An exposed phenylalanine, set beside a proline at the start of a helix, marks this binding site on MPT53, a soluble secreted antigen of Mycobacterium tuberculosis. The binder is a nanobody. All structures and binding effects described here come from computer models, and none is an experimental measurement.

Target sequence: DERLQFTATTLSGAPFDGASLQGKPAVLWFWTPWCPFCNAEAPSLSQVAAANPAVTFVGIATRADVGAMQSFVSKYNLNFTNLNDADGVIWARYNVPWQPAFVFYRADGTSTFVNNPTAAMSQDELSGRVAALTS

Starting nanobody: EVQLLESGGGEVQPGGSLRLSCAASGFTISKYIMSWYRQAPGKQREWVSVITPKGTTLYAESVKGRFTISRDNAKNTLYLQMSSLRAEDTAVYYCARFSFTRGGLEIDSWGQGTLVTVKP

Structure prediction before any mutation:
């Protein structure tokens, strides 16, 4: 997937290579710390990611100060990688029009894009979509 | 001209209740996603609750079951009914309007805020 050919910095300052996700089940989650729907679904992201260690979760944050992004990660105990996309480069690469959005990658490289900017994804729906990535 | 004016803040005892109001002018409140945020001294502003044009409401986990967002379309006013207040609810509360822009759904207007103090 050409969209995975990017490099970035995590919210902790470490380098990240999008190519590392090639051939793996993965969830990209596009969020901002001020968005109500991102805040509402964040607890589900934390719980589902912890329950599915075979699936790589990567959050991709933009349109906020890095301090606000870091506070959001801490507030919701997001124990998976979150990228600093303050410049919006990765968001543009995926043509994400607005938060929240998801890309669900299967190991064969196929993906599904989910974007409902006026609703939070339920934990049941997220769990079901993630389970499908490894079946 | 879009304006949002919060009111109803004040001091309250733990376990008490307050209703915050956000009077809107320059737009029809029922046509927009509207939200409450709060900011405690020295902390980041955080989301509290949202109401959509279709009437869907969502709440931050820390306030769920204690706060109720609503609106009165005839008065063009957003409300936050707060009950079972705790010391950690002490903050300046802001209402916000969302709109769709080129970059997606964003906050395009804030009120000036109203202070809620829950006494120790």
């Amino acid at each position: 997937d050409e969209r995975l050919q990017f490099t970035a910095t995590t919210l902790s300052g470490a380098p990240f290579d999008g190519a590392s996700l090639q051939g793996k089940p993965a969830v990209l989650w596009f969020w901002t710390p001020w968005c109500p729907f991102c805040n509402a679904e964040a607890p589900s992201l934390s719980q589902v990611a912890a329950a599915n260690p075979a699936v790589t979760f990567v959050g991709i944050a933009t349109r906020a100060d890095v301090g606000a992004m870091q506070s959001f990660v801490s507030k919701y105990n997001l124990n998976f990688t979150n990228l600093n996309d303050a410049d919006g480069v990765i968001w543009a690469r995926y043509n994400v029009p607005w938060q929240p959005a998801f890309v669900f990658y299967r190991a064969d490289g196929t993906s599904t894009f989910v974007n409902n900017p006026t609703a939070a994804m339920s934990q049941d729906e997220l769990s079901g979509r993630v389970a499908a990535l490894t079946s | 001209e879009v304006q949002l004016l919060e009111s109803g803040g004040g001091e309250v005892q733990p376990g008490g209740s307050l209703r915050l109001s956000c009077a809107a002018s320059g737009f029809t409140i029922s046509k927009y996603i509207m939200s409450w945020y709060r900011q405690a001294p020295g902390k980041q502003r955080e989301w509290v609750s949202v109401i959509t044009p279709k009437g869907t409401t969502l709440y931050a986990e820390s306030v769920k079951g204690r706060f109720t967002i609503s609106r009165d379309n005839a008065k063009n006013t957003l409300y936050l009914q707060m009950s079972s207040l705790r010391a950690e609810d002490t903050a300046v509360y802001y209402c916000a309007r969302f709109s769709f822009t080129r970059g997606g759904l964003e906050i395009d207007s804030w009120g000036q805020g109203t202070l809620v103090t829950v006494k120790p």

Numbering runs sequentially along each chain, without an antibody scheme. The target's Phe37 and Pro36 lie against the nanobody's Ile33, Trp47, Val50, Thr52 and Leu58, while CDR3 reaches target loops bearing Trp34, Arg63, Trp98 and Pro117. Each round makes substitutions in the parent, the best design so far, and is judged against it.

Round 1 tries L58A/G103P/E106G. In the parent, Leu58 rests on the target's Phe37, and the target's Arg63 makes a hydrogen bond with the Gly103 backbone and a salt bridge with Glu106. The combination is expected to reduce affinity greatly and is dropped. No reliable binding pose emerges. Removing a hydrophobic contact and a charge pair together is a plausible cause, though the effects cannot be separated.

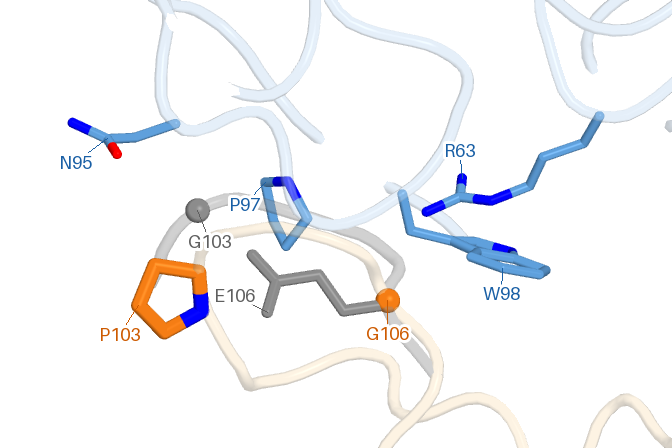
E106G and G103P near target Arg63, Asn95, Pro97 and Trp98, with the parent overlaid on the new pose, old side chains gray, new ones orange and target residues blue. Here and below, any dashes link polar atoms that lie close in one sampled model; the discussion ignores those that don't recur across predictions.

Round 2 makes G103Y alone, replacing the glycine whose backbone bonds to the target's Arg63. This is expected to reduce affinity, so the parent stays. Tyrosine keeps the backbone bond and the binder's Phe100 gains contact with target Thr118, but Glu106 loses its salt bridge to Arg63. The bulky ring may shift the loop enough to separate the charges.

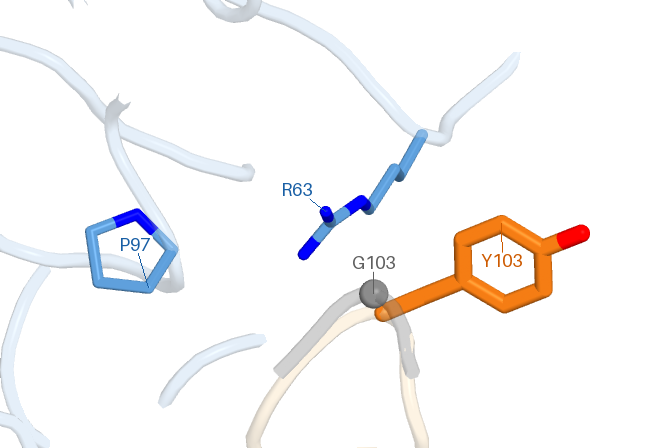
G103Y beside target Arg63 and Pro97.

Round 3 introduces F98H, where the binder's phenylalanine lies against target Trp34 and Pro36. A slight enhancement of affinity is expected, and this design becomes the parent. His98 keeps only the Pro36 contact, while the binder's Gln44 and Phe100 now meet target Ser71 and Thr118, respectively. The smaller ring may let the surrounding interface settle a little closer.

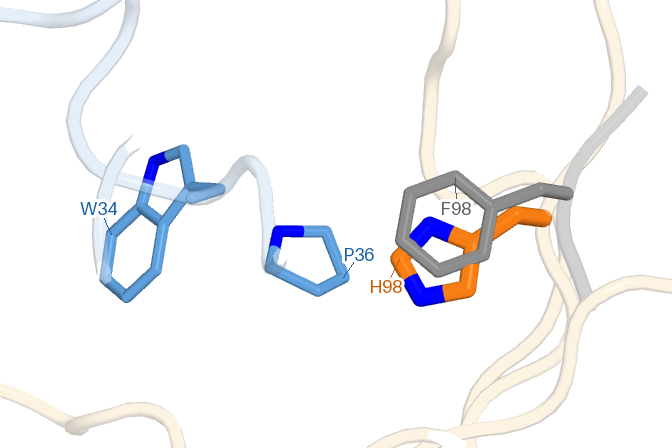
F98H with target Trp34 and Pro36.

Round 4 combines L58A/H98F/G103R. Leu58 touches the target's Phe37 and Ala40, His98 touches its Pro36, and the Gly103 backbone bonds to its Arg63. Affinity is expected to fall sharply, and the parent is kept. The complex cannot be modelled with confidence. Since round 1 also contains L58A, suspicion falls on the lost cover over Phe37, but neither round isolates it.

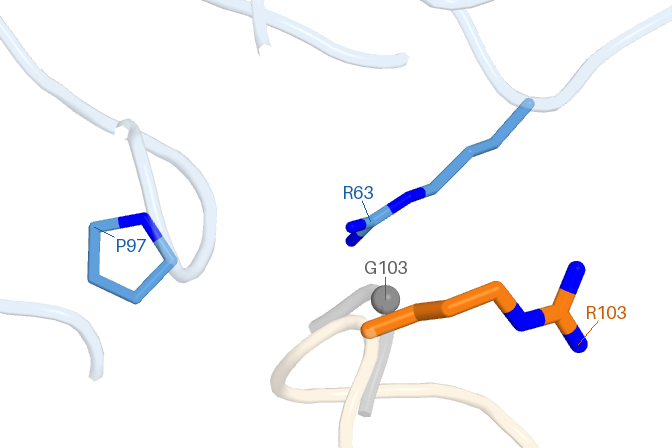
G103R near target Arg63 and Pro97.

Round 5 tests V50A/H98A/G104Q. Val50 and His98 both sit against the target's Pro36, while Gly104 only grazes target Arg63, Pro97, Trp98 and Gln99. These substitutions are expected to reduce affinity severely and are discarded. With no dependable pose, any explanation is tentative: two alanines could leave a hollow around Pro36, and glutamine may not fit where glycine lay.

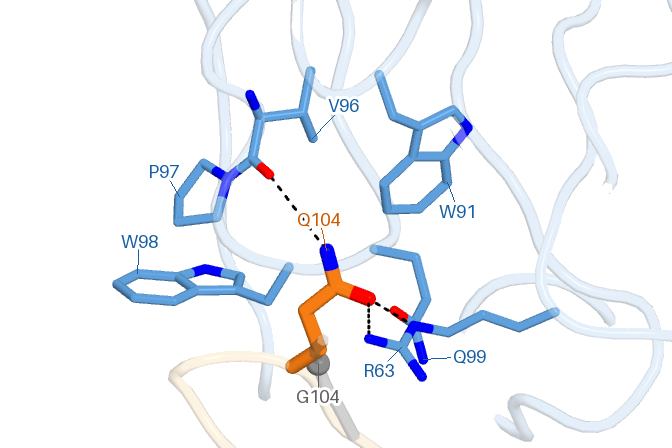
G104Q among target Arg63, Trp91, Val96, Pro97, Trp98 and Gln99.

Round 6 makes I107Y, at an isoleucine that just brushes the target's Trp34. The prediction is reduced affinity, so isoleucine stays. Tyr107 does lie against Trp34, and the binder gains a contact from Val50 to target Phe37 and backbone bonds to target Pro97 and Arg63. Only the contact between Gln44 and target Ser71 is lost. The contacts do not explain this result, a reminder that touching more of the target need not help.

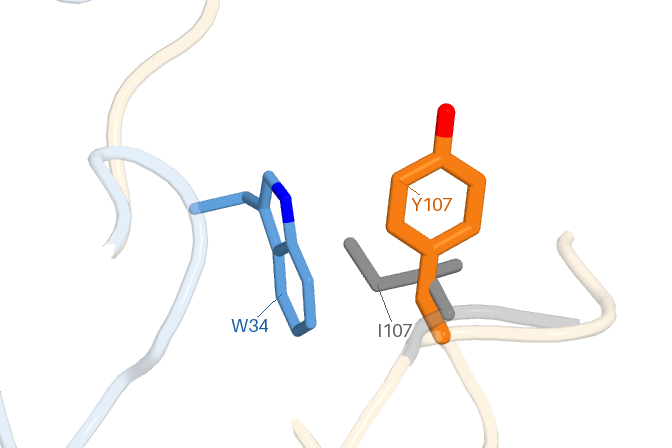
I107Y next to target Trp34.

Round 7 takes G103P on its own, again at the glycine bonded to the target's Arg63. Affinity is expected to stay about the same, and the parent is retained. Proline leans on Arg63 in place of the hydrogen bond. The Gly104 backbone now bonds to target Gln99 and Leu105 reaches target Trp98, but Phe100 leaves the target's Trp98, Pro117 and Thr118. Gains and losses appear to cancel.

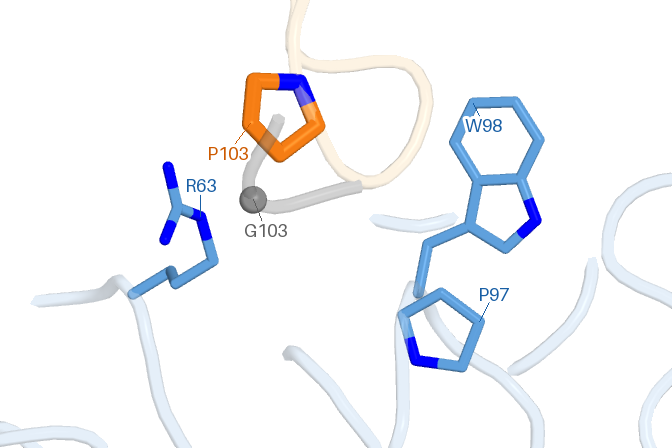
G103P with target Arg63, Pro97 and Trp98.

Round 8 applies G103D/L105W/E106D. Gly103 and Glu106 both hold the target's Arg63, while Leu105 touches its Phe37 and bonds through the backbone to its Gln99. The set is expected to reduce affinity and is not kept. Trp105 spreads over target Cys35, Pro36, Phe37, Trp98 and Gln99 and adds hydrogen bonds. However, Asp103 finds no stable partner, Asp106 forms no salt bridge, and Phe100 leaves target Pro117 and Thr118. Aspartate has glutamate's charge but is one carbon shorter, which may leave Arg63 beyond easy reach.

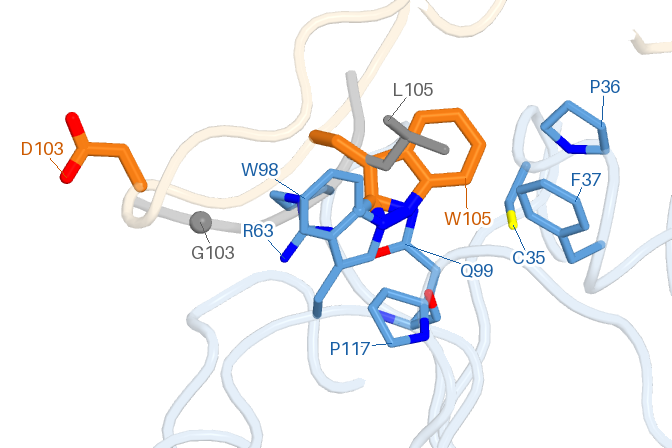
L105W and G103D amid target residues including Pro36, Phe37, Arg63, Trp98 and Gln99.

Round 9 introduces S35Y/F100Y. The binder's Ser35 lies at the edge of target Pro36, and Phe100 rests on target Trp98, Pro117 and Thr118. A large reduction in affinity is expected, leaving the parent in place. No trustworthy pose is found. A tyrosine in place of the small serine could crowd the surface that receives Pro36, although the added hydroxyl at position 100 may also contribute.

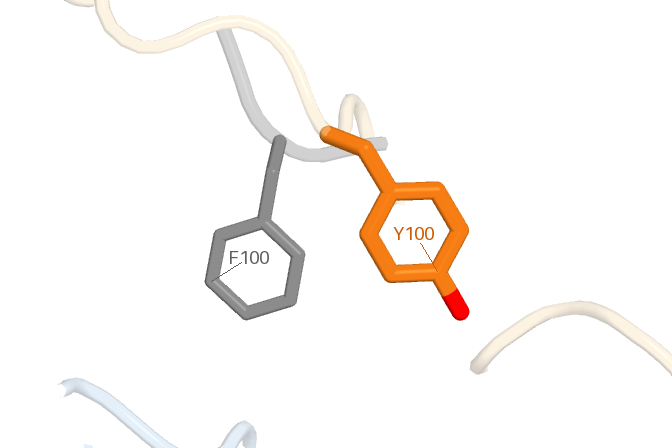
F100Y with the parent overlaid on the new pose and no target residue close enough to draw.

Round 10 tries T101P/G103P/L105F. Thr101 has no lasting target contact, Gly103 bonds to target Arg63, and Leu105 engages target Phe37 and Gln99. Together they are expected to enhance affinity, and all three pass into the new parent. Pro101 stays clear of the target, Pro103 lies on its Trp98, and Phe105 covers its Pro117 and Thr118. The Gly104 backbone bonds to target Gln99, while Phe100 gives up Trp98 and Pro117. Prolines may stiffen the loop in a shape that presents the new ring well. Because G103P alone was neutral, the gain probably needs at least one of its companions.

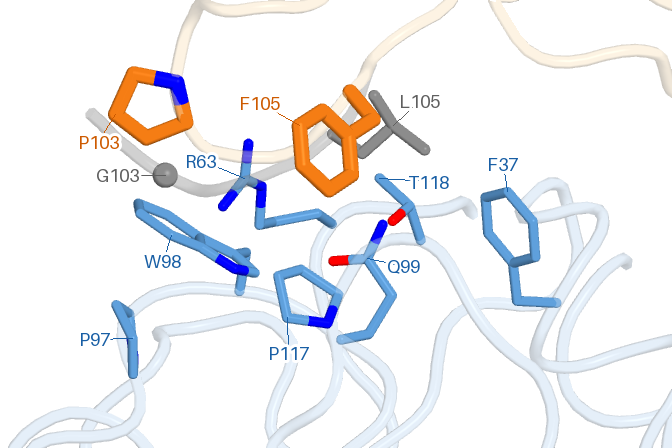
L105F and G103P amid target residues including Phe37, Trp98, Gln99, Pro117 and Thr118.

Round 11 makes the single substitution V50G, at the CDR2 valine that meets the target's Pro36. It is expected to reduce affinity greatly, and valine is retained. The model no longer places the nanobody with confidence. Here the loss belongs to one position: glycine probably leaves a cavity beside Pro36, and it may also loosen a strand that the branched valine supports.

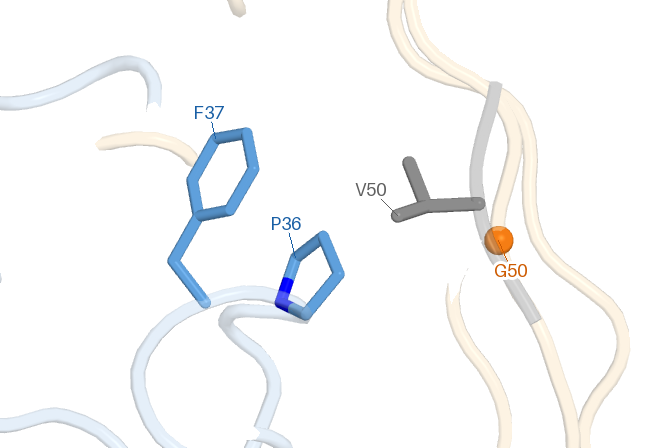
V50G beside target Pro36 and Phe37.

Round 12 tests H98F/F105L/I107P. His98 contacts the target's Pro36, Phe105 covers its Pro117 and Thr118, and Ile107 skims its Trp34. Predicted affinity is reduced, so the parent stands. Phe98, Pro107 and the binder's Arg45 all meet Trp34, but Leu105 moves to target Thr32, Arg63 and Trp91. Pro103 shifts from target Trp98 to Pro117, and the Glu106 salt bridge breaks. The rearranged loop seems to cost more than the packing on Trp34 returns.

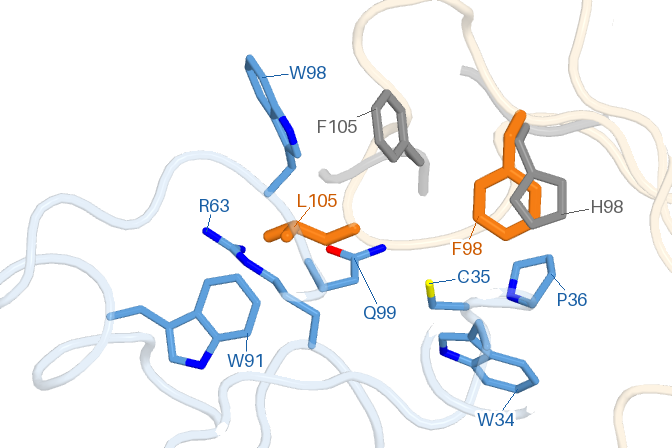
F105L and H98F near target Trp34, Pro36, Arg63 and Trp91, with the parent overlaid on the new pose.

Round 13 turns to K31R/T57I, in CDR1 and CDR2, where neither original residue holds a steady contact with the target. The pair is expected to enhance affinity and is carried forward. Neither new side chain engages the target either, so contacts offer no explanation. An indirect effect on loop shape is possible, but it cannot be assigned to either substitution.

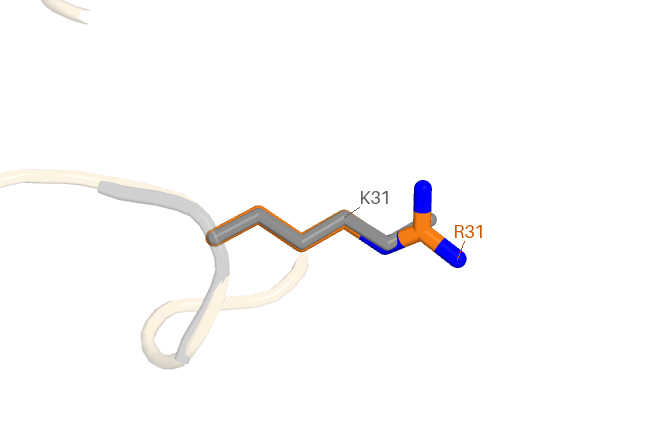
K31R, with no target residue near enough to show.

Round 14 makes P103R, replacing the proline that lies on the target's Trp98. Essentially no change in affinity is expected, and proline stays. The Arg103 backbone bonds to target Arg63, and Glu106 gains packing against that same residue. One modest interaction apparently replaces another.

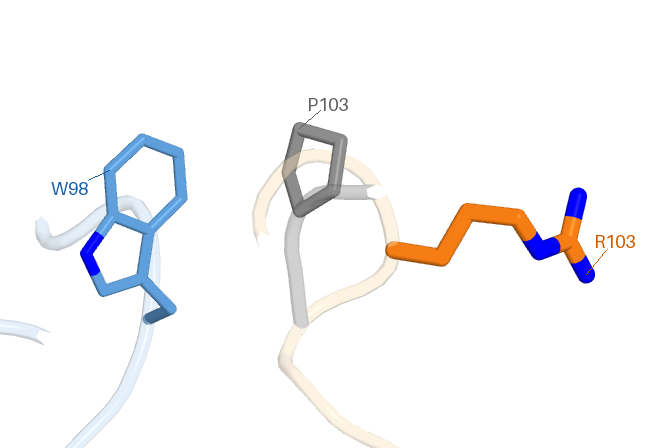
P103R next to target Trp98.

Round 15 combines T56N/H98F/F105L. Thr56 has no stable target contact, His98 touches target Pro36, and Phe105 now spans target Trp98, Pro117 and Thr118. The set is expected to leave affinity roughly unchanged and is not adopted. Asn56 scarcely reaches Thr118. The binder's Phe98, Tyr37 and Ile107 gain packing on target Trp34, while Leu105 meets target Phe37, Trp98 and Pro117 and bonds to Gln99. These gains may be offset by losses, including Pro103's contact with Trp98 and Gly104's bond to Gln99.

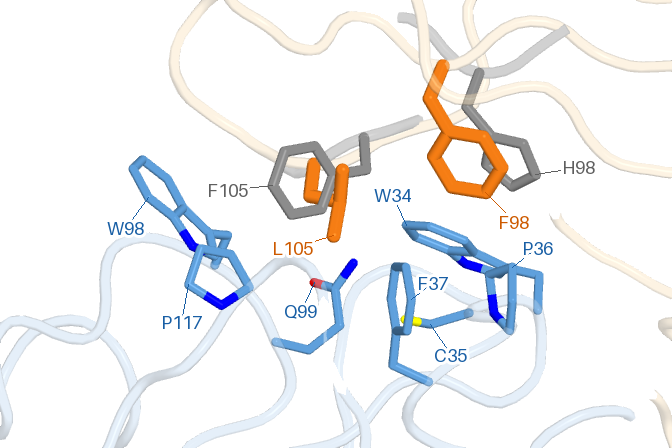
F105L and H98F with target residues including Trp34, Pro36, Phe37, Trp98 and Pro117.

Round 16 applies R31S/I57T/H98F. Arg31 and Ile57 have no steady partners on the target, and His98 rests on its Pro36. This is expected to reduce affinity markedly, and the parent is kept. Ser31 and Thr57 remain out of steady contact, and Phe98 again adds packing on target Trp34. Meanwhile Thr52 leaves target Phe37, the backbone bond to target Gln99 passes from Gly104 to Phe105, and the Glu106 salt bridge disappears. Since exchanging phenylalanine and histidine alone had only a slight effect, positions 31 and 57 may matter indirectly.

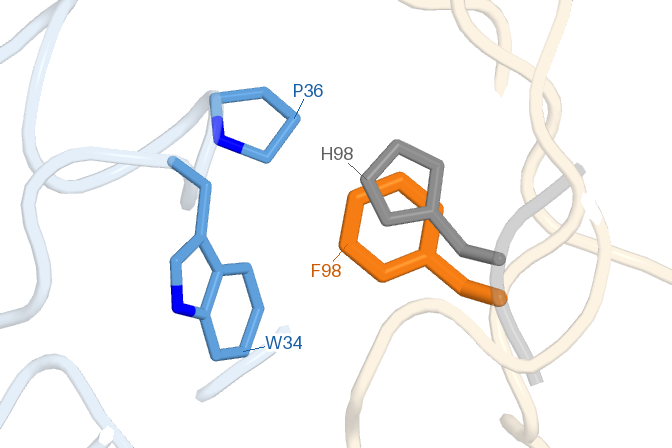
H98F beside target Trp34 and Pro36.

The best design is the one from round 13, carrying K31R/T57I/F98H/T101P/G103P/L105F. Together these are expected to enhance affinity greatly over the starting nanobody.

Final sequence: EVQLLESGGGEVQPGGSLRLSCAASGFTISRYIMSWYRQAPGKQREWVSVITPKGTILYAESVKGRFTISRDNAKNTLYLQMSSLRAEDTAVYYCARHSFPRPGFEIDSWGQGTLVTVKP

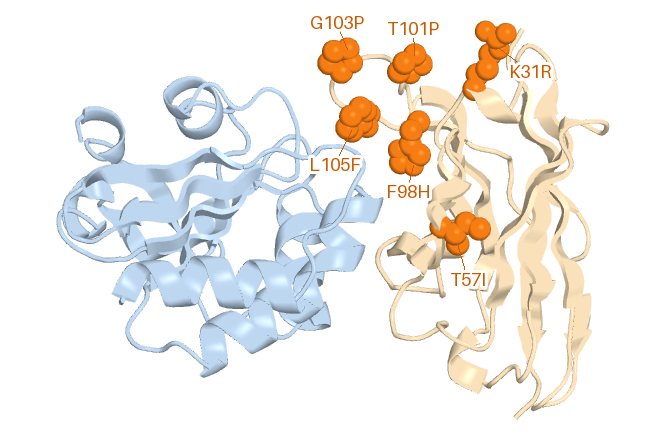
The whole final complex, with the target pale blue, the nanobody pale orange and side chains that differ from the start as orange spheres.

For this target, the predictions favor a snug, largely hydrophobic cradle around Pro36 and Phe37, built from the binder's Ile33, Trp47, Val50, Thr52, Leu58 and His98. The evidence is clearest for Val50, suggestive for Leu58, and slight for histidine over phenylalanine at 98. The framework contacts of Tyr37 with target Trp34, Gln44 with target Ala68 and Ser71, and Glu46 with target Lys75 are present but untested.

In CDR3, the predictions favor glutamate at 106, since every variant that loses its salt bridge to target Arg63 fares worse. They also favor the combination of prolines at 101 and 103 with a phenylalanine at 105 over target Trp98, Pro117 and Thr118, leaving the Gly104 backbone to bond to target Gln99. Position 103 tolerates arginine but seems less suited to tyrosine, and the binder's Arg31 and Ile57 are favored as a pair. The models argue against hollowing out the cradle, placing tyrosine at 107 or at both 35 and 100, and accepting extra packing at the price of the salt bridge.